Reshaping a minibinder against a phosphohistidine phosphatase

The starting design is a helical minibinder of 83 residues that lays its second and third helices against a mostly helical patch on a phosphohistidine phosphatase from Cytophagia. All structures and outcomes described here are computational predictions, not experimental measurements.

Target sequence: MMKKLLYLVRHGQAEDRAPMFRDFERELTSQGIMDSARMGKYLAQKSTQVDRMVTSSAARAYQTAKVMAEQLGYEQEAIVCVDKLYDGGPQAYLEAVNTTPENCSVLMLFGHNPDITYFGEYLTRSDVSSMEKGAVAIYEFEDLSWAEVSAKTARLLGYESPRQIRLS

Starting binder sequence: SSERIQEQLDEIEALLDQLPSSTFADALKDAIEQAKEALEEGDMEELQELVDMLEMAVEVIDDSEIARKIAEKVEALQEEINQ

Backbone model:
Amino acid sequence: MMKKLLYLVRHGQAEDRAPMFRDFERELTSQGIMDSARMGKYLAQKSTQVDRMVTSSAARAYQTAKVMAEQLGYEQEAIVCVDKLYDGGPQAYLEAVNTTPENCSVLMLFGHNPDITYFGEYLTRSDVSSMEKGAVAIYEFEDLSWAEVSAKTARLLGYESPRQIRLS
Amino acid sequence: SSERIQEQLDEIEALLDQLPSSTFADALKDAIEQAKEALEEGDMEELQELVDMLEMAVEVIDDSEIARKIAEKVEALQEEINQ
Repeated sequence: MMKKLLYLVRHGQAEDRAPMFRDFERELTSQGIMDSARMGKYLAQKSTQVDRMVTSSAARAYQTAKVMAEQLGYEQEAIVCVDKLYDGGPQAYLEAVNTTPENCSVLMLFGHNPDITYFGEYLTRSDVSSMEKGAVAIYEFEDLSWAEVSAKTARLLGYESPRQIRLS
Repeated sequence: SSERIQEQLDEIEALLDQLPSSTFADALKDAIEQAKEALEEGDMEELQELVDMLEMAVEVIDDSEIARKIAEKVEALQEEINQ
């Protein structure tokens, strides 16, 4: 039985929209960085091993990925940035999944509401609550290639948010 | 007193400097510098926010000796703020 895991991560808390910054360049607050570090540590304590990290190129999403990579022991230089995850709709997330190398069993995608939430709904064909900032939704696929991932092919294994996790 | 709070902030910052370079450690040091500015302006709410953040952040630090020392300083900082 072949199993694949997808971790969908919404970026952490970011600075308010300031007139002097474009939205794309908005960065995580210190709290957003701390939340992402705690989430990464939490997943590391559960022995999570990530084969591939793919993120929106927006600063806040990349920073979330970078901080979690630090905690998970994932090489920062191996993080893949994909511009379409910023504004390409849920289809961009599906494309990122469908093009994942088959030697990867665990994929982590970092992105933005509302599209990341809509993508999760697409994968399970169920209404799910909007993802919280810094939260992680975990999906499982059995006996499928990444290229075969489509509607209603995932089982939701869990959902973790920075406010609810406890470190050991 | 303001001088004692400043001293605690400096000591926590020095402990963070002993950690390996990381986005996490850099963000905490930046938050400490912002708290020093808040202290000069008398903004105790922002200072309390730093204390709350540091209490959560200690759980992330892998070096248990540094984490313990930071936790002790954070506790002392909380006591000064409550006065």

On the binder's second helix, Thr23 touches target Ile33 and Val67 and hydrogen bonds to target Glu70, while Phe24 rests on target Ala37 and Ala27 on target Ile33. On the third helix, Met53, Met56 and Val60 cover a stretch of the target from Ser30 to Arg38. The binder's Glu59 and Asp62 form salt bridges with target Arg38 and Lys41, respectively. Each step modifies the current lead, which at first is this design.

The first step changes valine 60 to aspartate, and predicted affinity decreases sharply. Valine sits against target Ala37 and Arg38. Aspartate forms a salt bridge with that arginine and reaches target Lys41 and Leu167, but gives up the alanine. The new charge pair probably cannot repay the cost of taking water away from a carboxylate at a site suited to nonpolar packing.

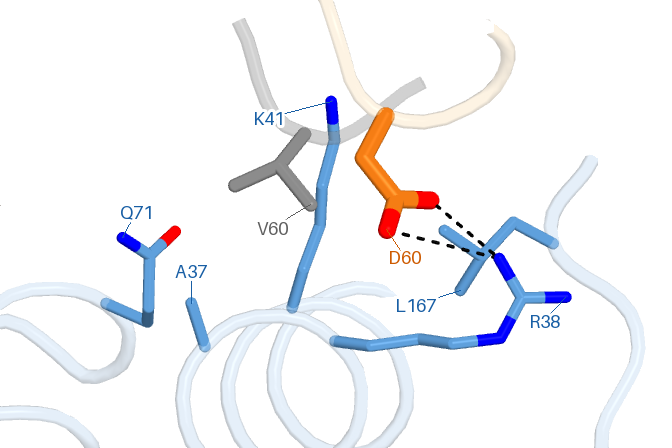
Valine 60 to aspartate near target Ala37, Arg38 and Lys41, with the old side chain in gray, the new one in orange and target residues in blue. Dashes in these pictures mark polar contacts in a single prediction; the text follows the consensus of the predictions, so the two can differ.

Changing alanine 57 to serine together with valine 60 to asparagine gives a design expected to be a much weaker binder. Position 57, also on the third helix, only grazes target Met34 either way. Asparagine keeps contact with target Arg38 and trades packing on target Ala37 for a hydrogen bond to its backbone. Added polarity may again be the cost, though the two substitutions cannot be separated.

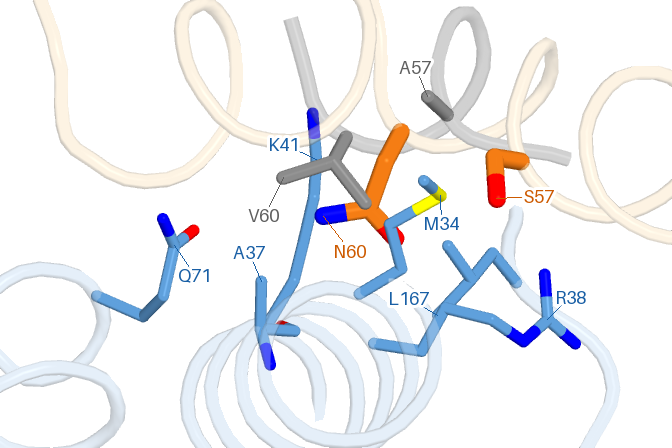
Valine 60 to asparagine and alanine 57 to serine, with target Met34, Ala37 and Arg38.

With phenylalanine 24 changed to leucine, the binder is predicted to bind more weakly. Leucine still meets target Ala37, but elsewhere the binder's Met53 loses two contacts and its Asp62 loses the salt bridge. The larger, flat ring may help set how the binder sits.

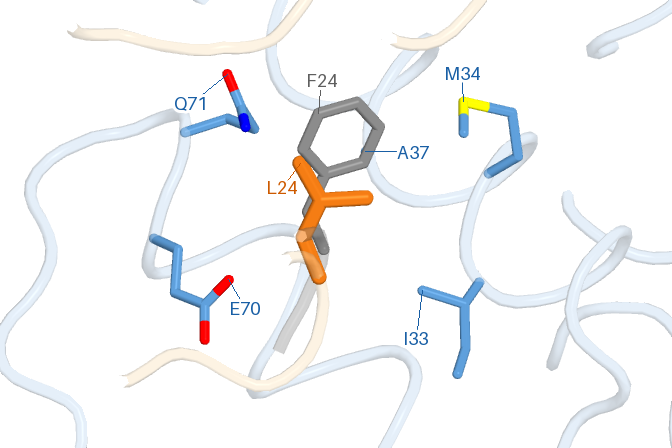
Phenylalanine 24 to leucine beside target Ile33, Met34 and Ala37.

Next, alanine 27 becomes glycine, and predicted affinity increases. The packing against target Ile33 goes, but the glycine backbone hydrogen bonds to target Ser30, as does the binder's Gln34. Glycine usually destabilizes a helix, yet here removing a methyl group may let the helix settle closer to the target. This design becomes the current lead.

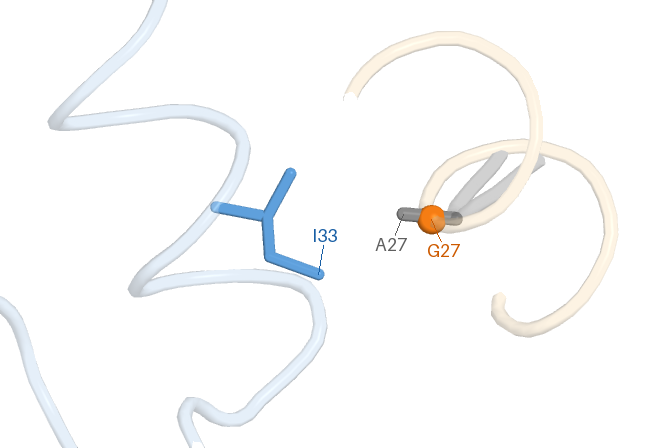
Alanine 27 to glycine beside target Ile33.

Replacing the new glycine 27 with glutamine makes predicted affinity much lower. Glutamine hydrogen bonds to target Ser30 and restores packing on target Ile33, but the binder's Gln34 loses its own bond to the serine and its Met53 leaves target Gln31. Of the three residues tried here, the smallest fares best, which suggests that space is tight. Glycine stays.

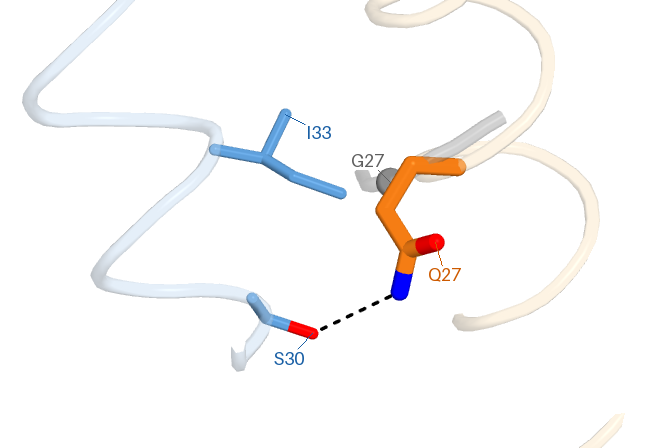
Glycine 27 to glutamine with target Ser30 and Ile33.

In the loop before the second helix, serine 22 to lysine yields what is expected to be a weaker binder. Serine only brushes target Glu70, and lysine, despite its complementary charge, finds no lasting partner. The binder's Thr23 and Phe24 also lose their hydrogen bonds to that glutamate, so the substitution seems to disturb the start of the helix.

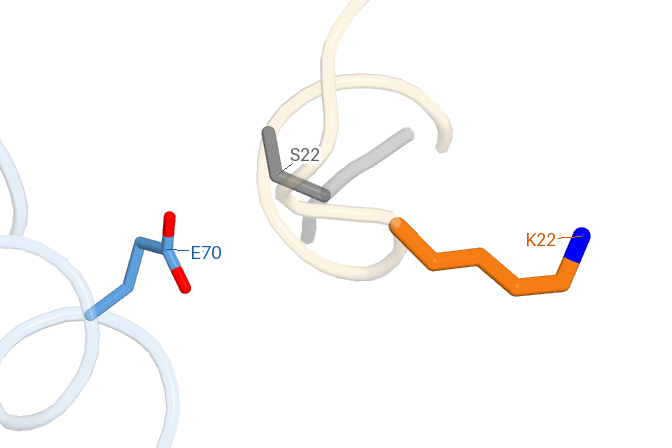
Serine 22 to lysine near target Glu70.

The next step combines methionine 56 to alanine with aspartate 62 to serine, and predicted affinity decreases. Alanine touches target Met34, whereas methionine lay along target Arg38. In the loop after the third helix, serine cannot replace the salt bridge to target Lys41. Either loss could account for the result.

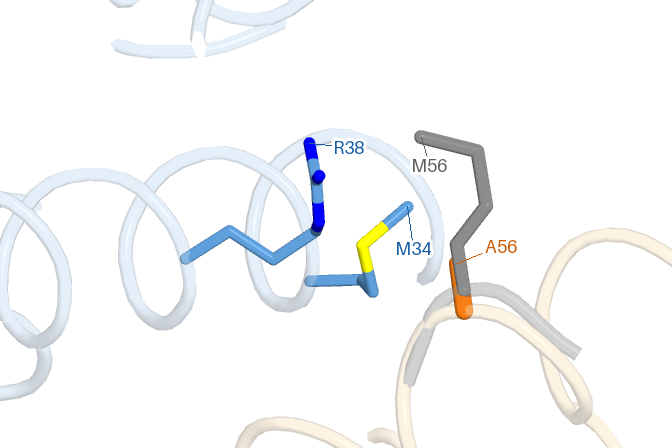
Methionine 56 to alanine with target Met34 and Arg38.

When serine 22 becomes asparagine and alanine 31 becomes proline, the design is predicted to bind far more weakly. Both new residues make fuller contact, asparagine with target Glu70 and proline with target Ser30, but the binder's Gln34 loses its hydrogen bond and its Met53 slips off target Gln31. Proline could distort the second helix, since it lacks a backbone hydrogen to donate, although its effect is not isolated here.

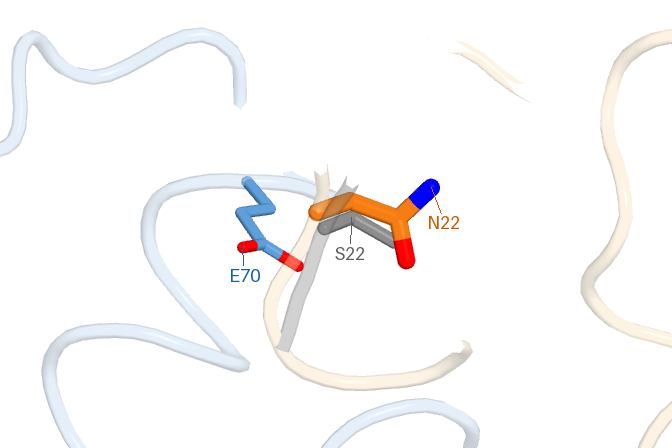
Serine 22 to asparagine beside target Glu70.

Predicted affinity is lower after glutamate 59 is changed to threonine. The salt bridge to target Arg38 gives way to packing on target Leu167. Losing the charge pair is a plausible cause, and threonine's branched side chain is also a poor fit for a helix.

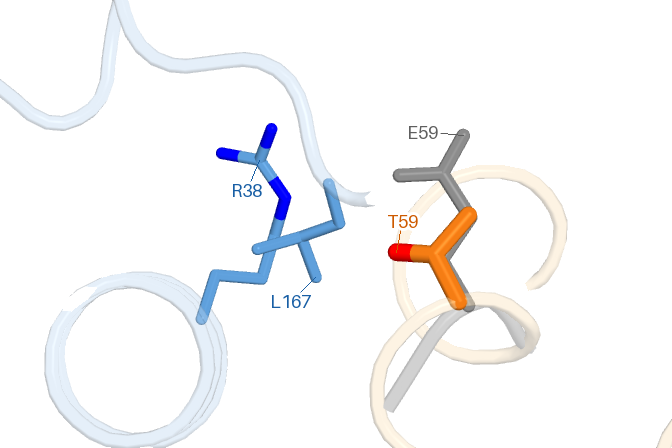
Glutamate 59 to threonine with target Arg38 and Leu167.

Methionine 53 to lysine produces a design expected to be a far weaker binder. Lysine still lies against target Gln31 and Met34, and it hydrogen bonds to target Ser30, while the binder's Gln34 stops doing so. The side chains are similar in length, so the likely problem is a charge in a spot that favors a nonpolar group.

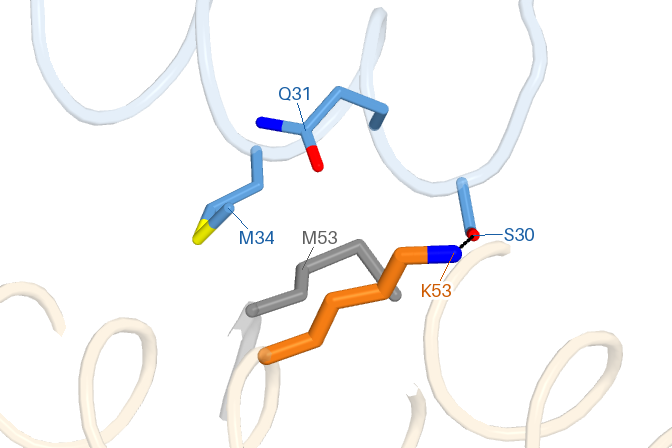
Methionine 53 to lysine with target Ser30, Gln31 and Met34.

Phenylalanine 24 to tyrosine adds only a hydroxyl group, and predicted affinity decreases steeply. Tyrosine keeps the contact with target Ala37 and the backbone hydrogen bond to target Glu70, and also touches target Met34. The contacts do not explain the drop, though the hydroxyl may lack room or a partner.

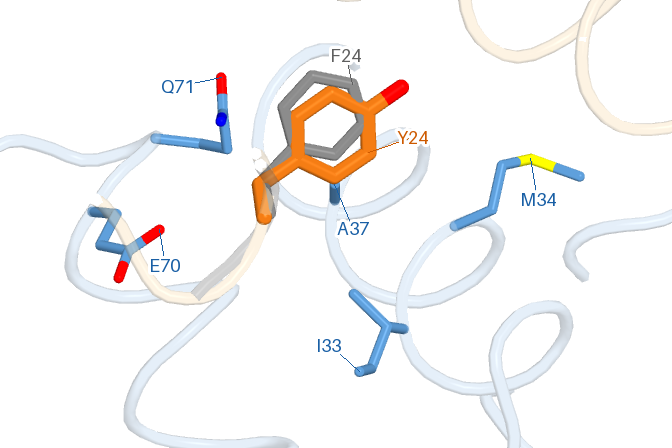
Phenylalanine 24 to tyrosine among target Met34, Ala37 and Glu70.

Pairing methionine 53 to alanine with valine 60 to asparagine leaves the binder predicted to bind much more weakly. Alanine retains target Met34 but cannot reach target Ser30 or Gln31. Asparagine hydrogen bonds to target Ala37 and Gln71 and leaves target Arg38, while the binder's Thr23 and Phe24 lose their bonds to target Glu70. The new polar contacts apparently do not offset these losses, whichever substitution matters more.

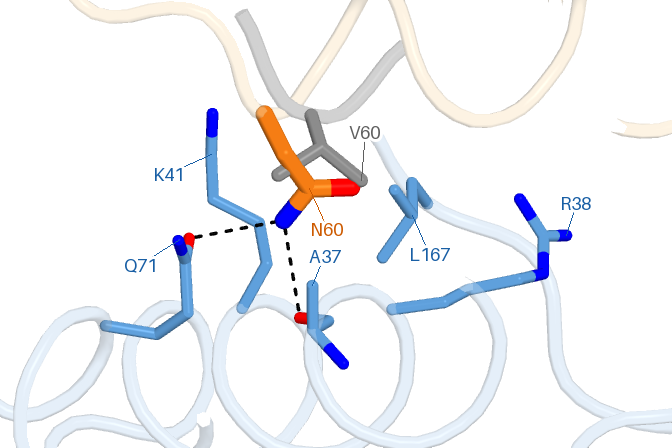
Valine 60 to asparagine with target Ala37, Arg38 and Gln71.

With serine 22 changed to histidine and glutamine 34 to asparagine, predicted affinity is far lower. Histidine makes a backbone hydrogen bond to target Glu70, but on the second helix asparagine, one carbon shorter than glutamine, no longer reaches target Ser30. That lost bond may matter, although every replacement of the binder's Ser22 has also come with a predicted decline.

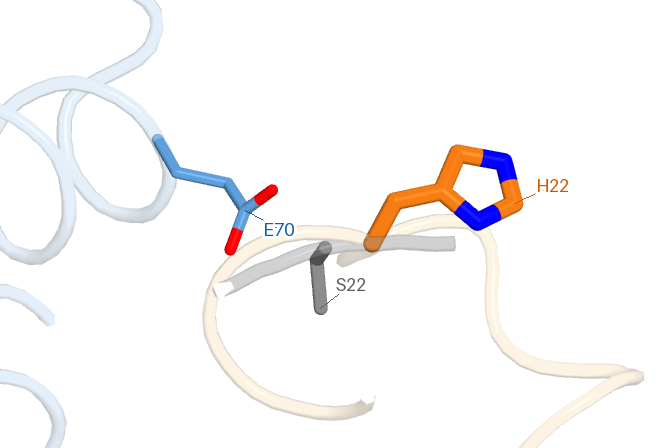
Serine 22 to histidine near target Glu70.

Changing methionine 56 to glutamine leaves predicted affinity essentially unchanged. Packing on target Arg38 loosens into glancing contacts with target Gln31, Asp35 and Arg38. This position seems to tolerate a polar side chain of similar length. The current lead keeps its methionine.

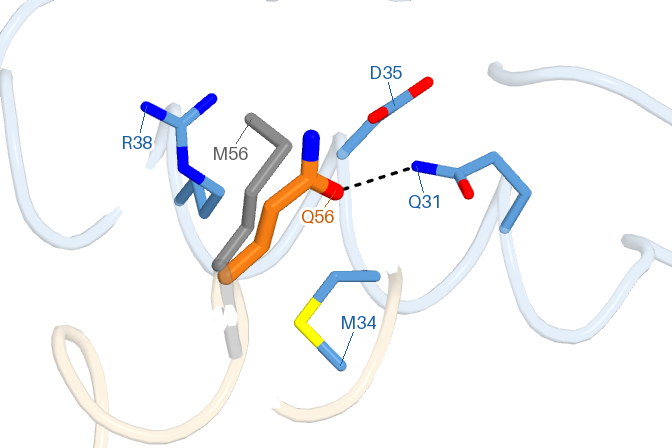
Methionine 56 to glutamine with target Gln31, Asp35 and Arg38.

On the second helix, aspartate 30 becomes methionine, and the design is predicted to bind more tightly. Aspartate hardly reaches the target's Ser30, whereas methionine rests against it. The longer, uncharged side chain probably covers more surface at less cost in displaced water, and it suits a helix better. The substitution joins Gly27 in the current lead.

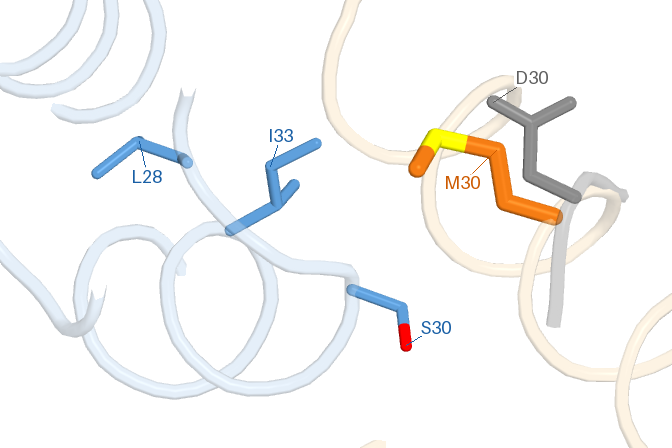
Aspartate 30 to methionine with target Leu28, Ser30 and Ile33.

After methionine 53 is changed to isoleucine, predicted affinity is about the same. Isoleucine covers the same target residues, Ser30, Gln31 and Met34. Set beside lysine, this suggests that the site needs nonpolar bulk more than one exact shape. Methionine is retained.

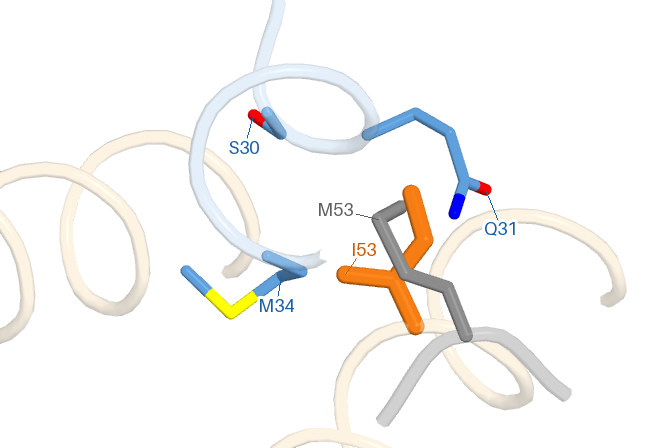
Methionine 53 to isoleucine with target Ser30, Gln31 and Met34.

Methionine 56 to leucine, made together with glutamate 59 to proline, gives a design expected to be a stronger binder. Leucine packs against target Arg38 as methionine did. In the current lead, glutamate lies against target Leu167 without its earlier salt bridge, and proline keeps that contact. Less flexible, nonpolar side chains may fit with less cost, and proline may be tolerated this near the end of the helix. The contacts do not explain the gain, however, and neither substitution can be credited alone. Both are kept.

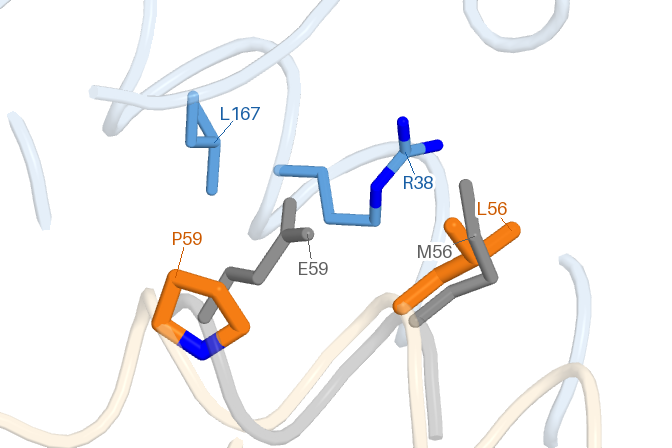
Glutamate 59 to proline and methionine 56 to leucine, with target Arg38 and Leu167.

That design is the best overall. It differs from the start by Gly27, Met30, Leu56 and Pro59, has a confidently modelled interface and is predicted to bind far more tightly.

Final binder sequence: SSERIQEQLDEIEALLDQLPSSTFADGLKMAIEQAKEALEEGDMEELQELVDMLELAVPVIDDSEIARKIAEKVEALQEEINQ

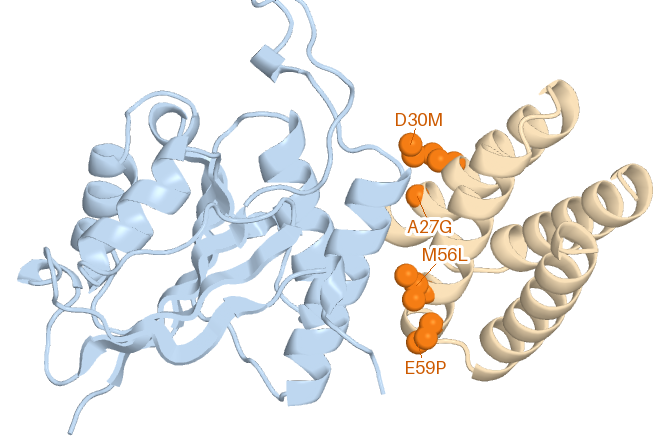
The final complex, with the target in pale blue, the binder in pale orange and side chains that differ from the start as orange spheres.

For this target, the predictions favor nonpolar cover over Met34, Ala37 and Arg38. On the binder, that means phenylalanine at 24, methionine or isoleucine at 53 and valine at 60, with Leu56 and Pro59 favored as a pair. Around the target's Ser30, they favor glycine at binder position 27, methionine at 30 and a glutamine at 34 long enough to hydrogen bond. The best design also keeps Ser22, the hydrogen bonds from Thr23 and Phe24 to target Glu70, and the salt bridge from Asp62 to target Lys41.

The predictions disfavor a charge at binder position 53, polar residues at 60, leucine or tyrosine at 24, threonine at 59 and bulk at 22 or 27. A new hydrogen bond or salt bridge is not enough when it comes at the expense of close nonpolar packing.